The target is a bacterial rubredoxin-like domain-containing protein.

Target sequence: MNVYRCRICGDPYLGSDRPSHCPFCGAHAEHIVPAADYRPVPVGDLSKKSRENIERALELEVSNSTFYRGAAQVADNEEGQALFSALARIEAEHASVLCKILGISKPEELFEPGECSPSHKENLAESHKREGRAVQLYTRFLEETTEERVKQVLSAFIEIESDHLGMSE

Starting minibinder sequence: QVAAALEALFADAGVELPYRDMWEKLNEDQQAKAFMVIVDALHFGEIDQVQEKALMASLDPEQREAVKKFLKELLKAVKEQRRQR

Computed backbone of the complex, before any changes:
Amino acid sequence: MNVYRCRICGDPYLGSDRPSHCPFCGAHAEHIVPAADYRPVPVGDLSKKSRENIERALELEVSNSTFYRGAAQVADNEEGQALFSALARIEAEHASVLCKILGISKPEELFEPGECSPSHKENLAESHKREGRAVQLYTRFLEETTEERVKQVLSAFIEIESDHLGMSE
Amino acid sequence: QVAAALEALFADAGVELPYRDMWEKLNEDQQAKAFMVIVDALHFGEIDQVQEKALMASLDPEQREAVKKFLKELLKAVKEQRRQR
């Protein structure tokens, strides 16, 4: 048994082998290292632009997490319930990462079910739109970023949200 | 290395829970499953049903009782910490 750590969310994973994806935030395997090799990248002082962008990213992640939590409650089959529950957890972990960058506590509403459609089919379509918007927004924020930690996180989130888009196609 | 990771995780979350009696009852595979549930609970404030089912299915009655007691206290402590923040 080995202890691994994710460079993106910082969470430890205990297992025989390095996972292909972080089971908490969804980050790809290149971000998952043996715990002894884990070296957190400090945030430092955020530029005004990066702070604004990360605040917008946090709003998006909270909105998506609460949407997915609500969508899981209205899903009409076990596969849909499992999908939306997993996405809610991943987006909440992303919100936690962004909160750490901002130096703030997680908002309490993060763990509440949010507004969604009573139709599972409509929520699947909405999921696709939300994930596409996340990719677009984070790609722009990445271009505007000067901080190494913010670049690292946004790059990883783009990969993760792109995986989610593939799931809804 | 595992115990140090677990203690660091609790310290980071601001949670103080006796875990060792429960932890020492588990073999490595059971510890890996429990570890995943603990990390998830600390971040979500709830326990993932799929992970919990896999964990509980792997436990004998004595282990299950110890894990259930620990998880109940974990969720209580997490809820209390969130309320103070």

Every structure and binding effect described here is computed rather than measured.

## Trial 1: L9Q

Does L9Q, in the binder's first helix, leave binding unchanged?

Result: No, predicted binding goes down. L9 packs against target P12, a nonpolar partner suited to leucine. With glutamine, the model cannot place the binder reliably, so the cause is uncertain.

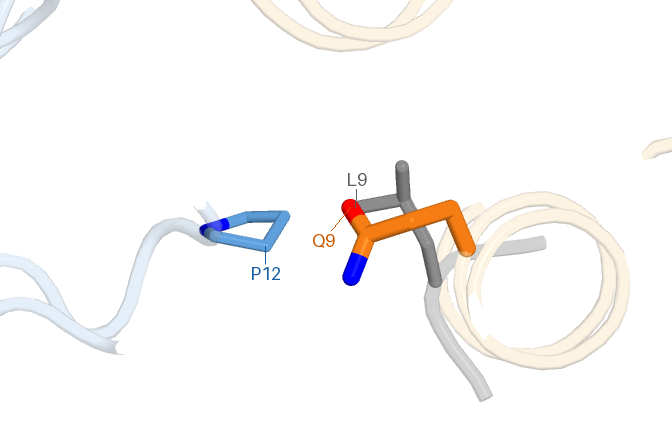
L9Q beside target P12, with the old side chain gray, the new one orange and target residues blue. In every panel, a dashed line is a polar contact in that particular model; a bond that most other predictions lack is treated as absent in the text.

## Trial 2: E28R

What does E28R, in helix 3, do to target engagement?

Result: Engagement is predicted to be much weaker. E28 rests against target M1. The charge reversal yields no trustworthy pose, so we cannot tell what arginine touches.

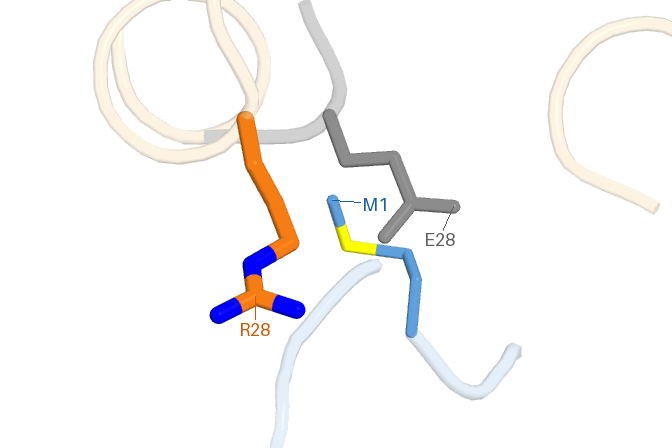
E28R beside target M1.

## Trial 3: Q1G and E28G

Does the Q1G, E28G variant outperform the current lead, still the starting design?

Result: No, predicted performance is on par. Position 1 grazes target V3 either way, and G28 only brushes target M1. The glutamate's packing appears dispensable.

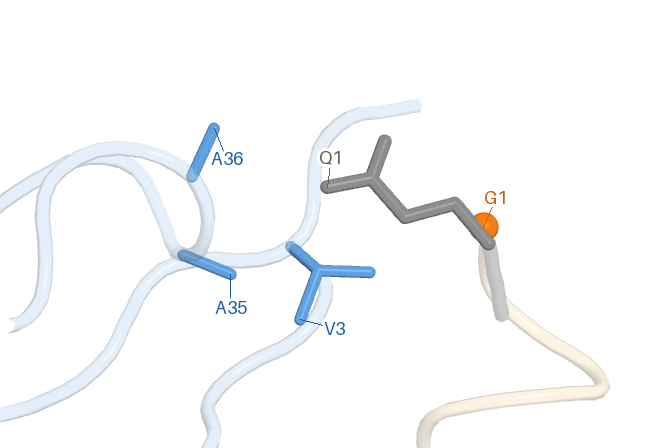
Q1G with target V3, A35 and A36.

## Trial 4: H43K

Is H43K, in helix 3, favourable or unfavourable for binding?

Result: Favourable, by prediction, and it becomes the current lead. Histidine hydrogen-bonds to target D11 and makes a backbone hydrogen bond with target K106. Lysine instead forms salt bridges with target D11 and E93. A long, positive side chain plausibly suits this acidic patch.

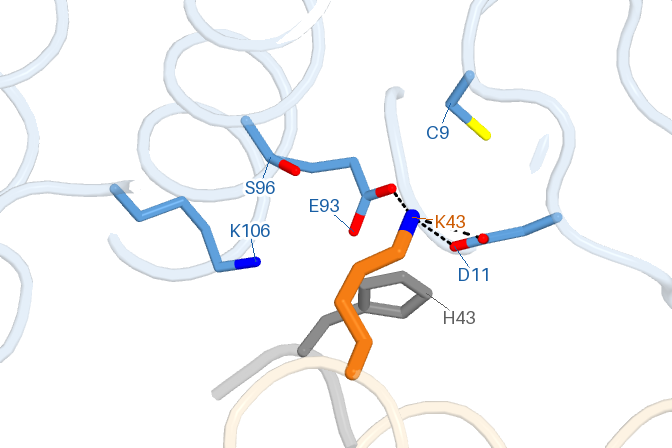
H43K with target D11, E93 and K106.

## Trial 5: A8E, V37A and D40T

With A8E, V37A and D40T, does the binder hold on more tightly?

Result: Seemingly yes, with a large predicted gain, and all three are carried forward. In helix 1, E8 bridges to target R5, where alanine had no steady contact. In helix 3, T40 gives up aspartate's salt bridge with target R89 but removes a negative charge near target E93. Position 37 stays off the interface. Better charge matching may explain the gain, though no edit is isolated.

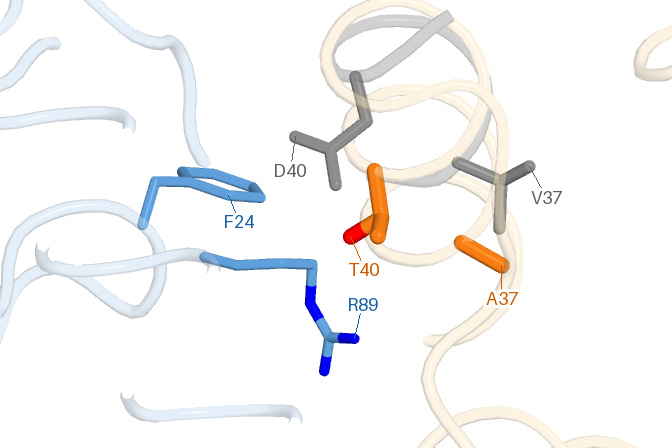
D40T and V37A with target F24 and R89.

## Trial 6: F10I, K43Q and Q49P

Is the F10I, K43Q, Q49P variant an improvement or a regression?

Result: A large predicted regression. Q43 hydrogen-bonds to target D11 but loses lysine's salt bridges. Position 10 has no steady target contact either way, and P49 loses glutamine's glancing ones. The missing charge is a likely cause, although proline could also disturb helix 4.

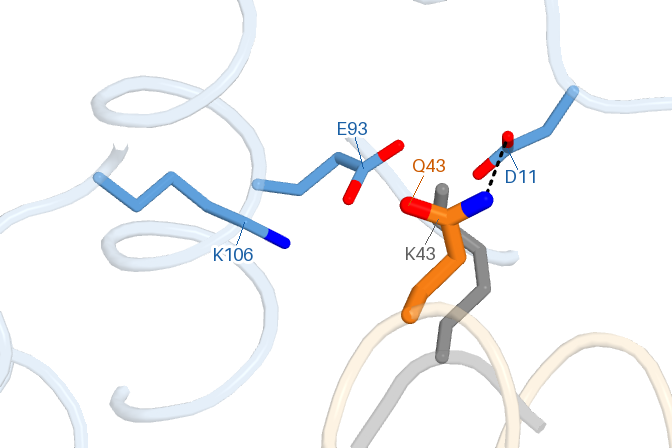
K43Q with target D11, E93 and K106.

## Trial 7: A77G

Does A77G, in helix 5, leave binding unchanged?

Result: Yes, computed binding is about the same. Neither residue touches the target steadily, and the current lead keeps alanine.

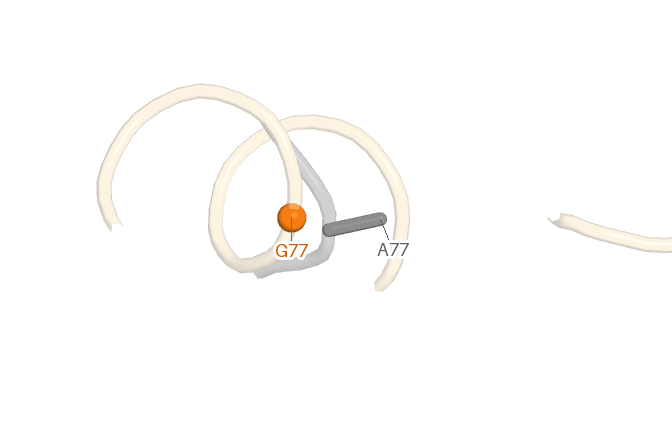
A77G, with no target residue close enough to draw.

## Trial 8: F44P

How does F44P, in helix 3, affect target engagement?

Result: Engagement is expected to weaken. F44 packs against target R89 and F111, whereas proline only skims target K106 and F111. Nearby, binder E46 loses its salt bridge with target R69. Proline removes a broad ring and may also distort the end of the helix.

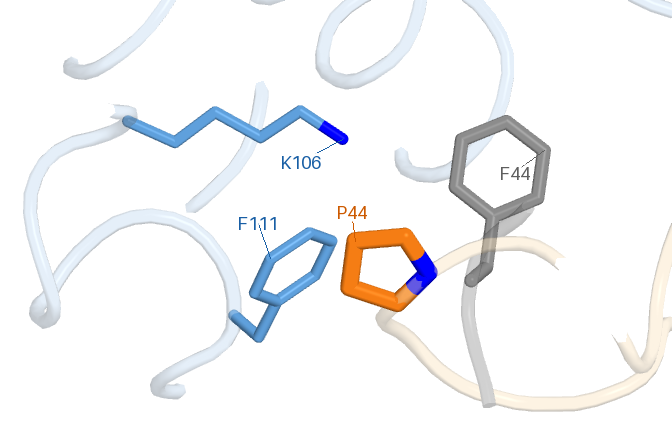
F44P with target K106 and F111, the old binder laid onto the new pose.

## Trial 9: A5V and V50R

Does the A5V, V50R variant outperform the current lead?

Result: Yes, in the prediction it does, and both edits are kept. In helix 1, position 5 shifts its packing from target V3 to P12. In helix 4, arginine packs against target A82, which valine hardly reached, and shows no salt bridge. Larger side chains may fill the interface better, but either edit could be responsible.

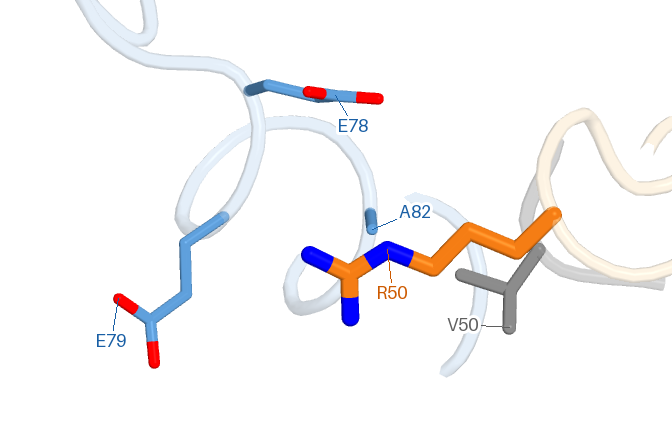
V50R with target E78, E79 and A82.

## Trial 10: E8K, F44V and R82K

Are E8K, F44V and R82K together favourable or unfavourable?

Result: Strongly unfavourable, as modelled. K8 loses the salt bridge with target R5, now a like charge. V44 touches target F111 in place of phenylalanine's packing on target R89 and E93. In helix 5, K82 loses arginine's contact with target F111. Any of these could contribute.

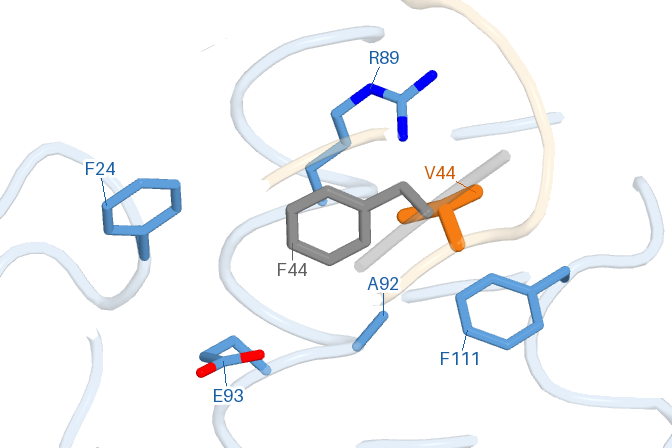
F44V with target R89, E93 and F111.

## Trial 11: E8R, L9M and R50Y

Does the E8R, L9M, R50Y variant grip the target more tightly?

Result: Seemingly not; its predicted grip loosens. M9 still packs against target P12, and Y50 against target A82. R8 loses the salt bridge with target R5, making charge reversal the likeliest cause.

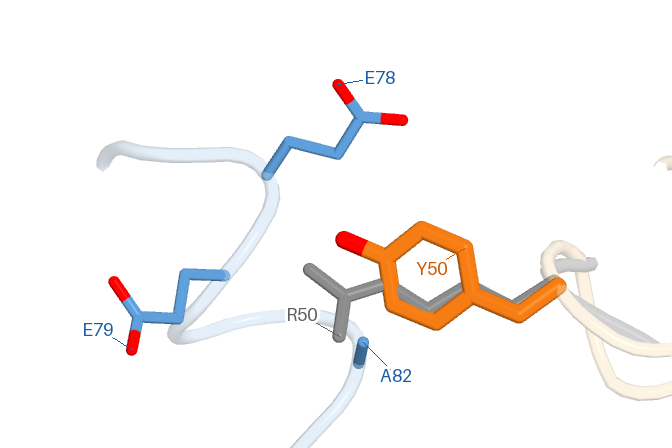
R50Y with target E78, E79 and A82.

## Trial 12: D48Q

Is D48Q, in the loop after helix 3, an improvement or a regression?

Result: A predicted regression. Glutamine still packs against target R89 but cannot keep aspartate's salt bridge. Binder E46 also loses its bridges with target R69 and R89, suggesting that D48 helps position this acidic loop.

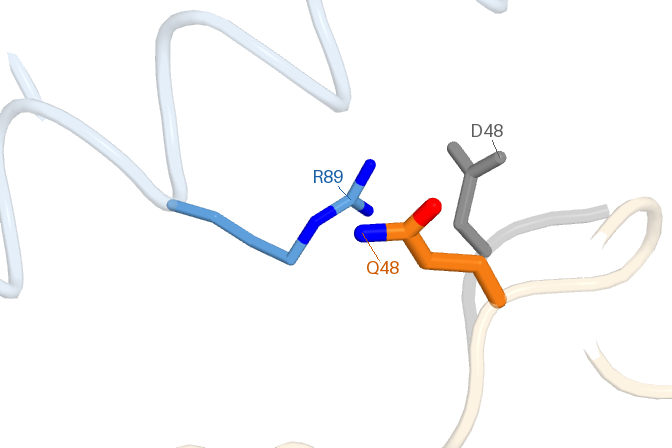
D48Q beside target R89.

## Trial 13: F35L

Does F35L, in helix 3, leave binding unchanged?

Result: No, computed binding goes down. F35 lies across target P12, Y13 and L14, while leucine misses L14. Binder W23 loses that partner too, although binder A32 gains it. This strand seems to prefer a broad aromatic side chain.

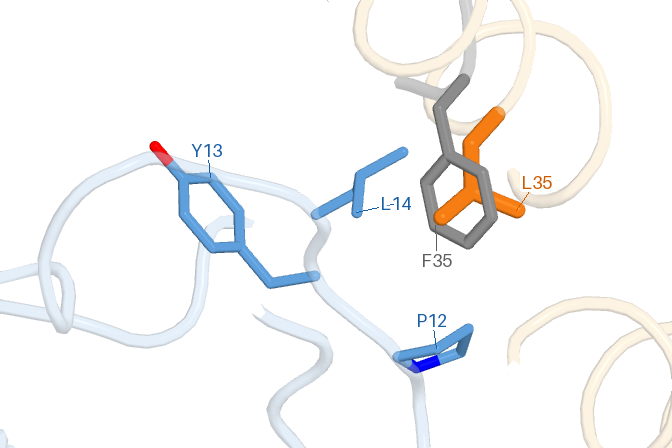
F35L with target P12, Y13 and L14.

## Trial 14: V2I and E46Q

What do V2I and E46Q do to target engagement?

Result: Predicted engagement is much weaker. In helix 1, isoleucine preserves valine's packing on target L14. In the loop, Q46 loses steady contact, including glutamate's salt bridges with target R69 and R89. Neutralising that charge is the more plausible cause.

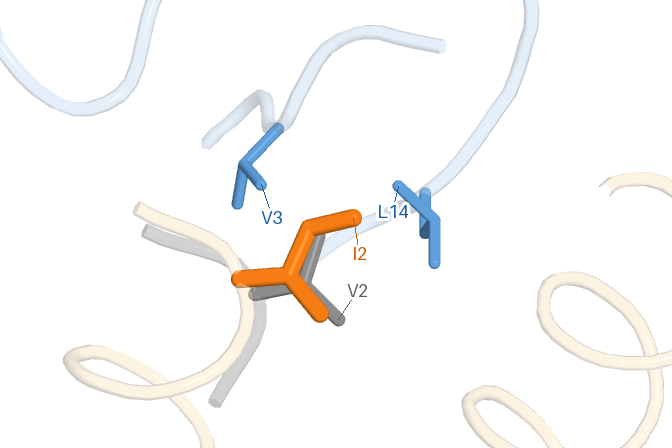
V2I with target V3 and L14.

## Trial 15: Q1D and L9Q

Does the Q1D, L9Q variant outperform the current lead?

Result: No, it is modelled as on par and is not kept. D1 loses glutamine's contact with target V3, while Q9 packs against target P12 as leucine does. L9Q fared worse in the starting design, so its effect appears to depend on context; the contacts do not show why.

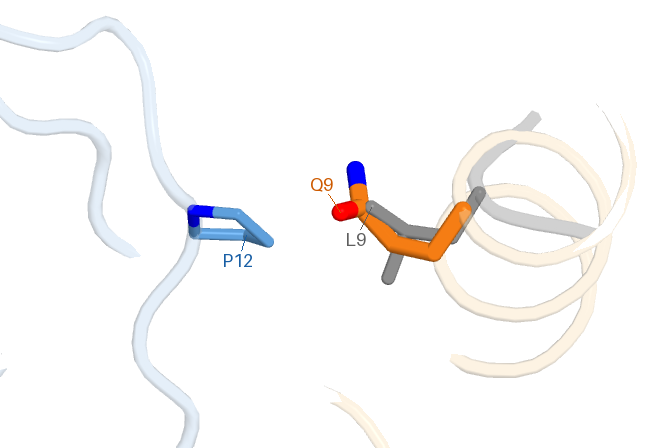
L9Q beside target P12.

## Trial 16: E8D and K43I

Are E8D and K43I together favourable or unfavourable?

Result: Strongly unfavourable in the prediction. D8 keeps the negative charge but loses the bridge to target R5, probably because it is too short. I43 packs against target D11 and F24 but forfeits the salt bridges with target D11 and E93. The two costs cannot be separated.

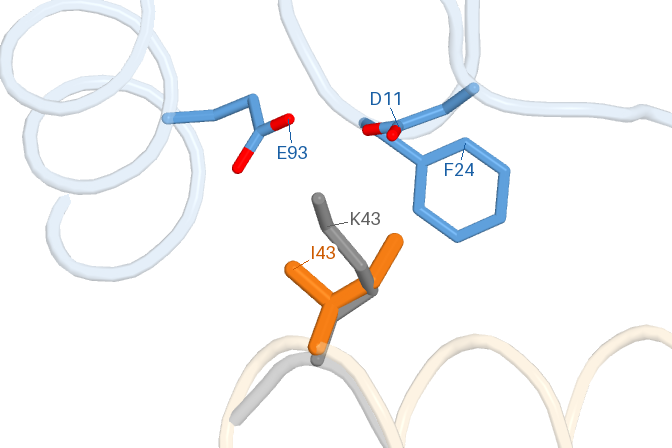
K43I with target D11, F24 and E93.

## Trial 17: Q1A and F35W

With Q1A and F35W, does the binder hold on more tightly?

Result: Seemingly not; its predicted grip stays similar, and the current lead stands. A1 loses contact with target V3. W35 covers target P12, Y13 and L14 as phenylalanine does, and adds a hydrogen bond to the P12 backbone, without a net gain.

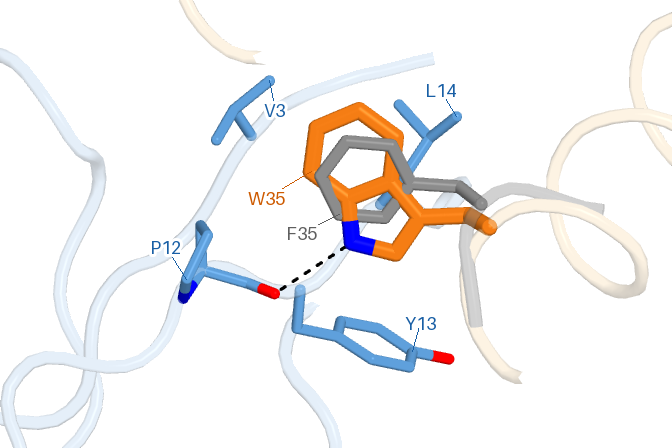
F35W with target P12, Y13 and L14.

## What the target wants

The best design comes from trial 9 and carries A5V, A8E, V37A, D40T, H43K and V50R. It is predicted to bind far better than the start, with a confidently modelled interface.

Final sequence: QVAAVLEELFADAGVELPYRDMWEKLNEDQQAKAFMAIVTALKFGEIDQRQEKALMASLDPEQREAVKKFLKELLKAVKEQRRQR

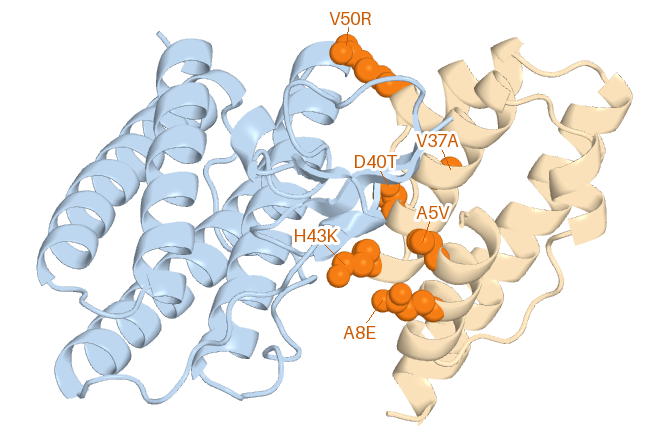
The final complex, with the target pale blue, the binder pale orange and side chains that differ from the start as orange spheres.

The predictions favor matched charges: binder K43 between target D11 and E93, binder E46 and D48 against the target's R69 and R89 patch, and a glutamate at binder position 8, long enough to reach target R5. The evidence for E8 and E46 comes from combined edits.

They also favor an aromatic at binder position 35 over target P12 to L14, and phenylalanine at position 44. Binder V5 and R50 add packing as a pair, while M36 and V39 sit against target F24 but remain untested. Binder positions 1 and 77 appear tolerant.

On the binder, the predictions argue against neutralising 43, 46 or 48, shortening or reversing E8, shrinking F35 or F44, and placing arginine at 28.